Interviewer: The target is a flavin reductase from an Acidobacteriota bacterium, and the binder is a 92-residue minibinder.
Target sequence: MDEDARRKVLRQVPYGMYVMTAIEEGAPAASTLTWLSQCSFHPPLVMIGIQTNSLMHAAVEKSGAVAVNFLAADQKEIAERFFKPPKVEDRKLHGLSFEPGPVTGAPLLVDLPAWLETRVVEKVKRGDHEVFVCEVAPFRLRAAPPRRDAVELRRLI
Starting binder sequence: GYTVSARLDSDGLELVARDKDTGQENVKRLPAETLTPNVRSLLFSTPVILIVVDEDGNERDITIDMRLEDGNLVLAVTQDGETTEVTTPISN
Every structure and every effect on binding we discuss is computed, scored by a model of the interface and not measured in an experiment. The first substitution is R40→L, in the binder's first helix, where R40 has no steady contact with the target. Would R40→L likely compromise the hold of the binder on the target?

Designer: Yes, the prediction is a plainly weaker hold, so R40 stays. The mutant has no dependable modelled placement on the target, so there are no new contacts to read. Since R40 itself touches nothing steadily, the contacts don't explain the loss.

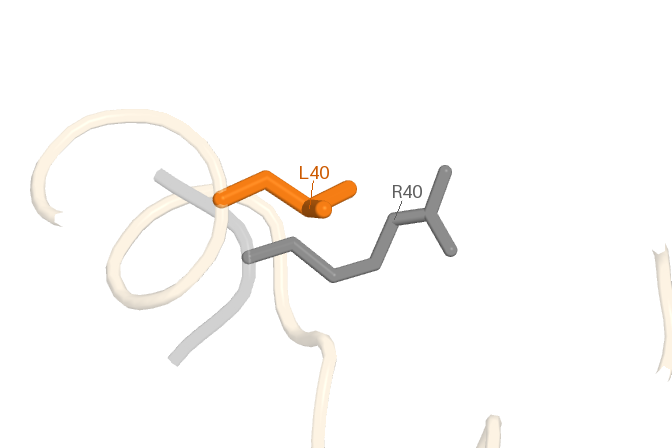
Close-up of R40→L, with the old side chain in gray and the new one in orange; no target residue is close enough to be drawn. Each close-up shows one of several predicted models, with close polar atoms joined by dashes; only those that persist from model to model count as bonds in the text.

Interviewer: Now a double mutant, N26→L with V39→R. N26, on the binder's third strand, rests against the target's A144 and P145. V39, on the first helix, sits against the target's F70. I only have budget for variants that improve binding. Does this pair qualify?

Designer: It doesn't; predicted binding goes down, and by a lot. The working design keeps N26 and V39. Again the model finds no reliable pose. A charged arginine replacing a small greasy valine beside F70 is a plausible culprit, but the two substitutions come together, so neither can be blamed alone.

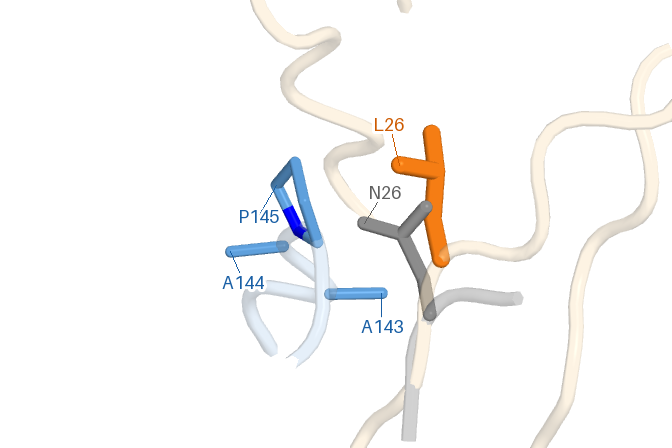
Close-up of N26→L, with the target's A143, A144 and P145 drawn.

Interviewer: What about V39→I by itself? That swaps one greasy side chain for a slightly larger one, at the same helix position facing the target's F70. Does the V39→I variant represent an improvement in binding to the target?

Designer: No; predicted binding is neither better nor worse, and V39 is retained. I39 still lies against F70, and the binder's V48 picks up a contact with the target's F139. The likely reason for so little change is that both side chains are nonpolar and close in size.

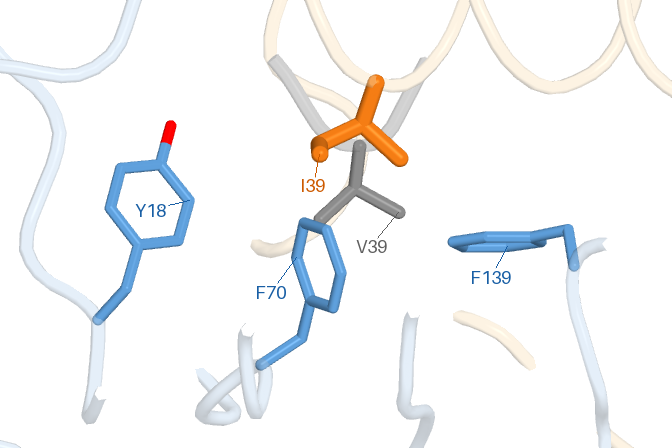
Close-up of V39→I, with the target's Y18, F70 and F139 drawn.

Interviewer: Next is K28→D, on the binder's third strand. K28 lies against the target's L141 and A143. I'm curious whether K28→D leaves the target bound more firmly than the working design does.

Designer: Yes, much more firmly, according to the prediction, so D28 is carried forward. D28 touches the target's P113, L141, R142 and A143. Nearby, the binder's N26 gains A143 and its P31 gains A72 and A73, while T46 loses P138. The likely reason is charge: a positive lysine is gone from the neighborhood of the target's positive R142, and a negative side chain stands there instead.

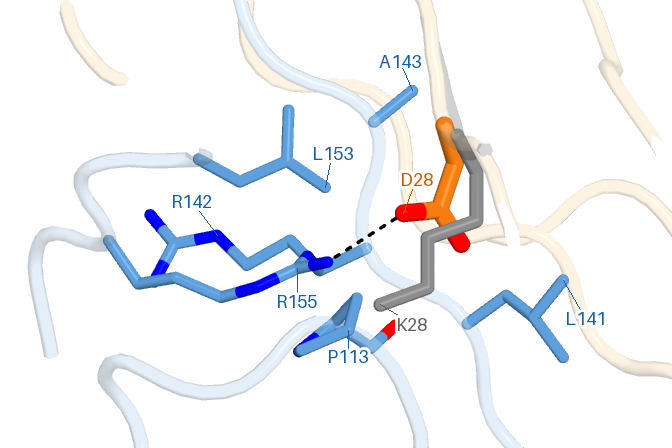
Close-up of K28→D, with the old binder laid onto the new pose and the target's P113, L141, R142, A143, L153 and R155 drawn.

Interviewer: With D28 in place, consider V27→Y and I51→F together. V27, on the third strand, pairs backbone to backbone with the target's A144. I51, on the fourth strand, pairs the same way with L141 and A143, and its side chain lies against R140, L141 and R142. Would this double mutant likely compromise the binder's hold?

Designer: Yes, severely, by the prediction, and both original residues stay. The model can't place this mutant with confidence. Two bulky aromatic rings may be too large for strands lying this close to the target, though the pair doesn't show which ring matters more.

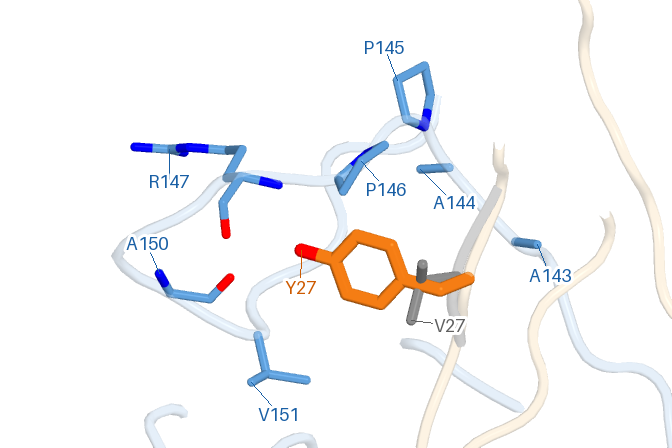
Close-up of V27→Y, with the variant laid onto the earlier design's pose and the target's A143, A144, P145, P146, R147, A150 and V151 drawn.

Interviewer: Let me try a single aromatic, V48→Y. V48 is on the binder's fourth strand, against the target's F139 and L141. I only want variants that improve binding. Does V48→Y qualify?

Designer: It doesn't; predicted binding falls sharply, and V48 remains. No trustworthy pose emerges for the mutant. Tyrosine is both larger and more polar than valine, and either trait could suit this greasy spot poorly.

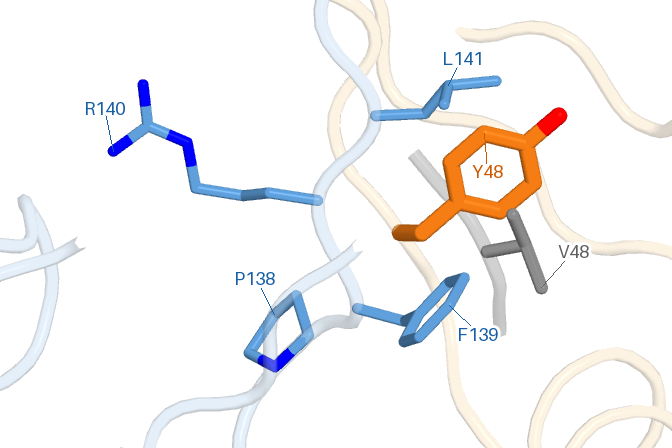
Close-up of V48→Y, with the target's P138, F139, R140 and L141 drawn.

Interviewer: T34→M, then. T34 is in a binder loop, where its side chain hydrogen-bonds to the backbone of the target's L71 and also touches F70. Does the T34→M variant represent an improvement?

Designer: No, a large predicted regression, so T34 is kept. The mutant's placement is too uncertain to list contacts. Methionine can't replace the threonine hydroxyl's hydrogen bond, which probably contributes to the loss.

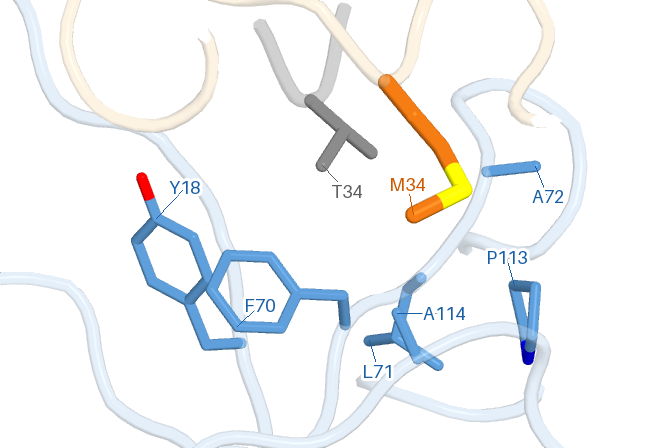
Close-up of T34→M, with the target's Y18, F70, L71, A72, P113 and A114 drawn.

Interviewer: Here is a quieter position: V53→I, near the end of the binder's fourth strand, where V53 only grazes the target's R142 and A143. Would the target be held more firmly than by the working design?

Designer: No, just as firmly, as far as the model can tell, and V53 stays. I53 makes no steady contact with the target, and the binder's I51 loses its touch on R142. A side chain at the margin, traded for a similar greasy one, probably has little leverage.

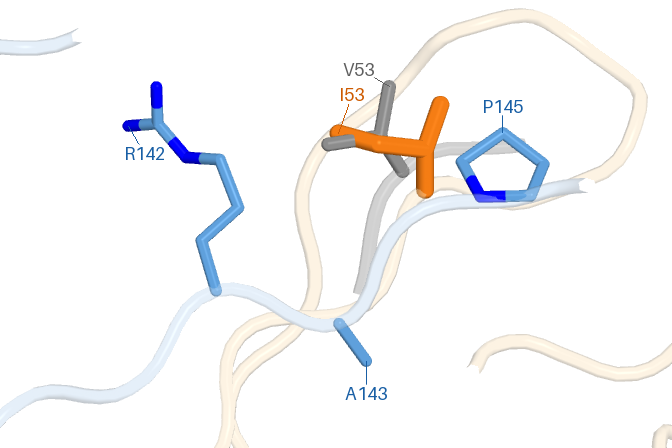
Close-up of V53→I, with the target's R142, A143 and P145 drawn.

Interviewer: Now I49→F with D61→N. I49, on the fourth strand, sits on the target's P138 and R140 and pairs backbone to backbone with F139 and L141. D61, on the fifth strand, forms a salt bridge with the target's R140. Is the hold likely to suffer?

Designer: Yes, the predicted hold suffers badly, and neither substitution is adopted. F49 keeps all of I49's contacts, but N61 has no steady one. Elsewhere T34 loses F70, I51 loses R142, and N38 loses its side chain's hydrogen bond to the backbone of the target's Q38. Asparagine has no charge with which to hold R140, so the missing salt bridge is a reasonable suspect, but the pair leaves that unproven.

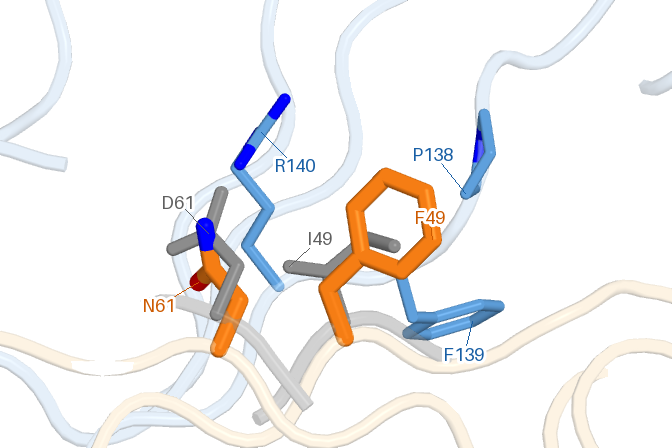
Close-up of I49→F and D61→N, with the target's P138, F139 and R140 drawn.

Interviewer: Back to position 26, on the third strand, with N26→Q. In the working design N26 touches the target's A143 and A144. My budget covers improvements only. Does it qualify?

Designer: It qualifies; predicted binding goes up, and Q26 joins D28 in the working design. Q26 itself touches only A143. Around it, D28's side chain gains a hydrogen bond to the backbone of the target's R142, L30 reaches A114, and T34's backbone hydrogen-bonds to Y18. Against that, T34 loses F70, V39 loses Y18, and N38 loses its bond to the backbone of Q38. Glutamine keeps the polar amide on a longer side chain, but the contacts don't clearly explain the gain.

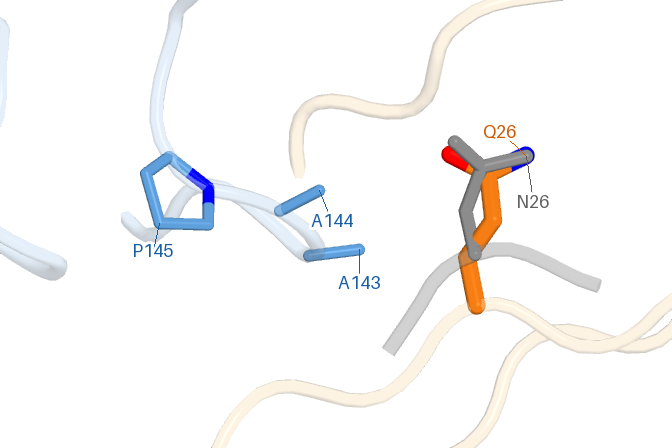
Close-up of N26→Q, with the target's A143, A144 and P145 drawn.

Interviewer: Take L30→F and E33→D together. L30, on the third strand, lies against the target's P113 and A114. E33, in the following loop, has only marginal contact with G16, M17 and K76. Does this double mutant represent an improvement?

Designer: No, a steep predicted regression, and L30 and E33 both stay. The model offers no dependable pose. Phenylalanine's bulk at the better-buried position is a possible cause, but E33→D changes at the same time, so the blame can't be assigned.

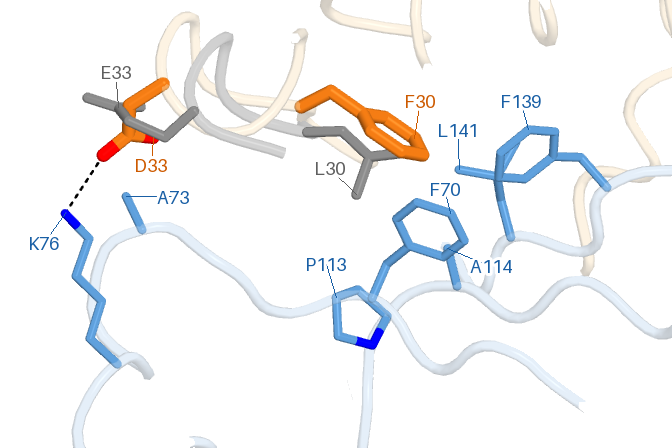
Close-up of L30→F and E33→D, with the target's F70, A73, K76, P113, A114, F139 and L141 drawn.

Interviewer: Position 28 again, now D28→A, paired with S45→T. D28 touches the target's L141 and R142 and hydrogen-bonds to R142's backbone. S45, on the first helix, hydrogen-bonds to the target's Q38 and sits against F41. I'm curious whether this pair binds more firmly than the working design.

Designer: Yes, more firmly, the model predicts, so A28 and T45 are carried forward alongside Q26. A28 rests on L141 and A143, and T45 keeps both of S45's contacts. L30 gains F139, while L42 loses F139 and I51 loses L141. Neither substitution can claim the gain alone. Still, it suggests the acid at 28 isn't essential, which fits the idea that lysine's positive charge was the earlier problem.

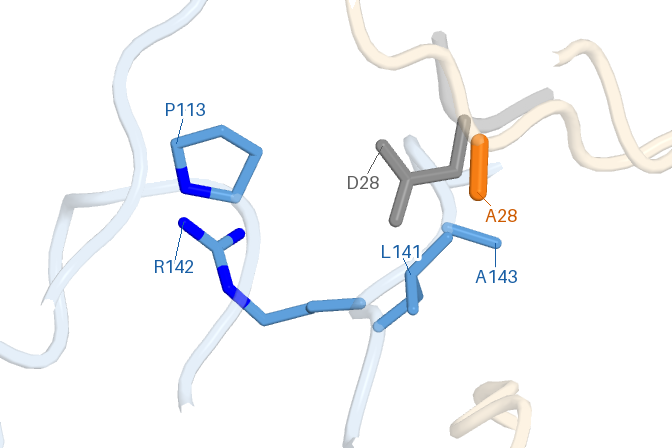
Close-up of D28→A, with the target's P113, L141, R142 and A143 drawn.

Interviewer: Next, L13→F with L42→Y. L13, on the second strand, just brushes the target's L141. L42, on the first helix, touches Q38 and V46, and its backbone hydrogen-bonds to Q38. Would these likely compromise the hold?

Designer: Yes, very much so in the prediction, and both leucines stay. Yet contacts increase: F13 sits on L141, and Y42 touches Q38, P44, L45, V46 and V136, with a side-chain hydrogen bond to L45's backbone. T46 gains P44 and I51 gains L141. The losses are T45's hydrogen bond to Q38, T46's touch on V136 and I51's on R140. The lost bond may matter, but the contacts don't settle it.

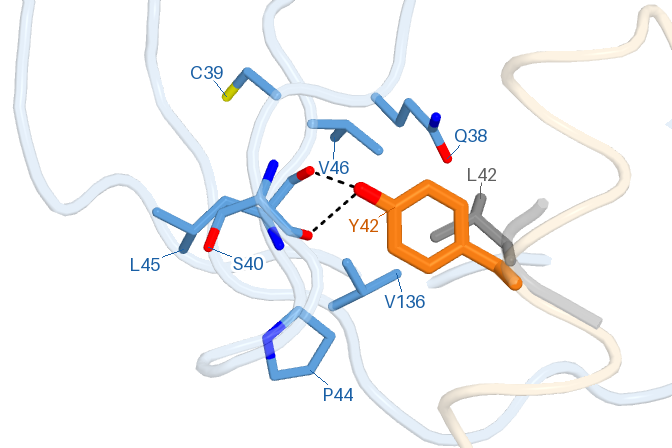
Close-up of L42→Y, with the target's Q38, C39, S40, P44, L45, V46 and V136 drawn.

Interviewer: V48→R, on the fourth strand, where V48 now lightly touches the target's F139 and L141. Does it earn a place in an improvements-only budget?

Designer: It doesn't; predicted binding drops heavily, and V48 holds its place. R48 lies against the same F139 and L141, and Q26 gains A143, but P47 loses P138 and I51 loses R140. Like tyrosine here, arginine is larger and more polar than valine, a likely mismatch with greasy neighbors.

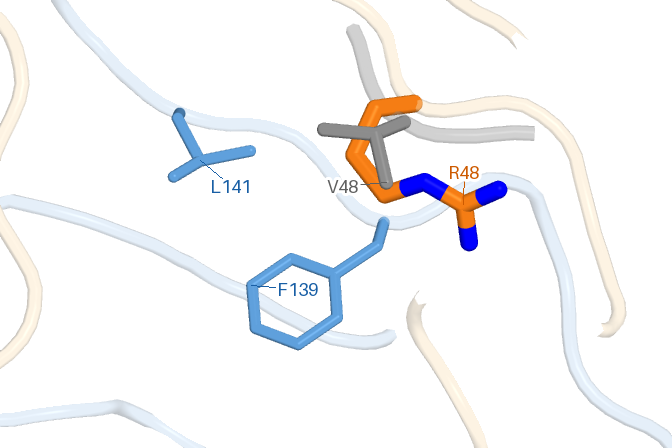
Close-up of V48→R, with the target's F139 and L141 drawn.

Interviewer: And I51→V, also on the fourth strand? I51 lies against the target's R140 and pairs backbone to backbone with L141 and A143. Is this variant an improvement?

Designer: No, a plain predicted regression, so I51 stays. V51 keeps both backbone pairings but loses R140. V39 trades L36 for F139, and N38 and L42 each lose a hydrogen bond to Q38. Valine is smaller than isoleucine, which probably accounts for the lost touch on R140.

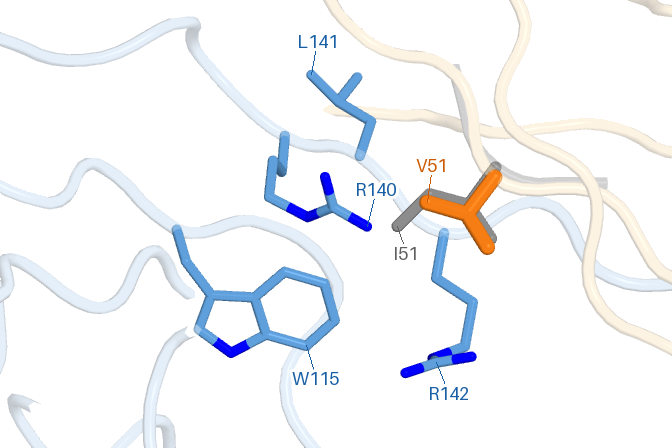
Close-up of I51→V, with the target's W115, R140, L141 and R142 drawn.

Interviewer: So which design stands as the best overall?

Designer: The mutant that brought in A28 and T45, on top of Q26. It differs from the start by N26→Q, K28→A and S45→T, and is predicted to bind far better than the start.
Final binder sequence: GYTVSARLDSDGLELVARDKDTGQEQVARLPAETLTPNVRSLLFTTPVILIVVDEDGNERDITIDMRLEDGNLVLAVTQDGETTEVTTPISN

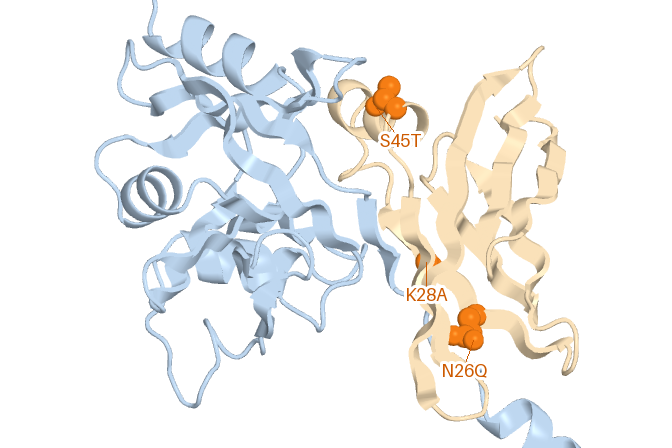
The whole final complex, with the target in pale blue, the binder in pale orange, and the side chains that differ from the start as orange spheres.

Interviewer: What does this target want from a binder?

Designer: The predictions favor two binder strands and a helix, each with its own needs. On the third strand, keep a polar amide at 26, with glutamine preferred over asparagine, and avoid lysine at 28, close to the target's R142. Aspartate is predicted to be much better there, and alanine better still, though alanine arrived with S45→T. Leucine at 30 serves the greasy patch of P113, A114, F139 and L141.

In the loop, keep T34; methionine fares badly. On the helix, position 39 wants a modest greasy side chain, valine or isoleucine, against L36 and F70. Position 45 wants a small hydroxyl side chain for Q38, and L42 is best left alone, though its tyrosine was tried only alongside L13→F. R40 also deserves keeping, for reasons the contacts don't show.

On the fourth strand, V48 should stay small and greasy, and I51 should stay isoleucine: valine is predicted to be worse, and phenylalanine failed in company with V27→Y. An acid at 61 looks worth keeping for its salt bridge with R140, although its loss was tested only together with I49→F. Broadly, the predictions disfavor bulky or charged replacements where the binder's small greasy side chains meet the target.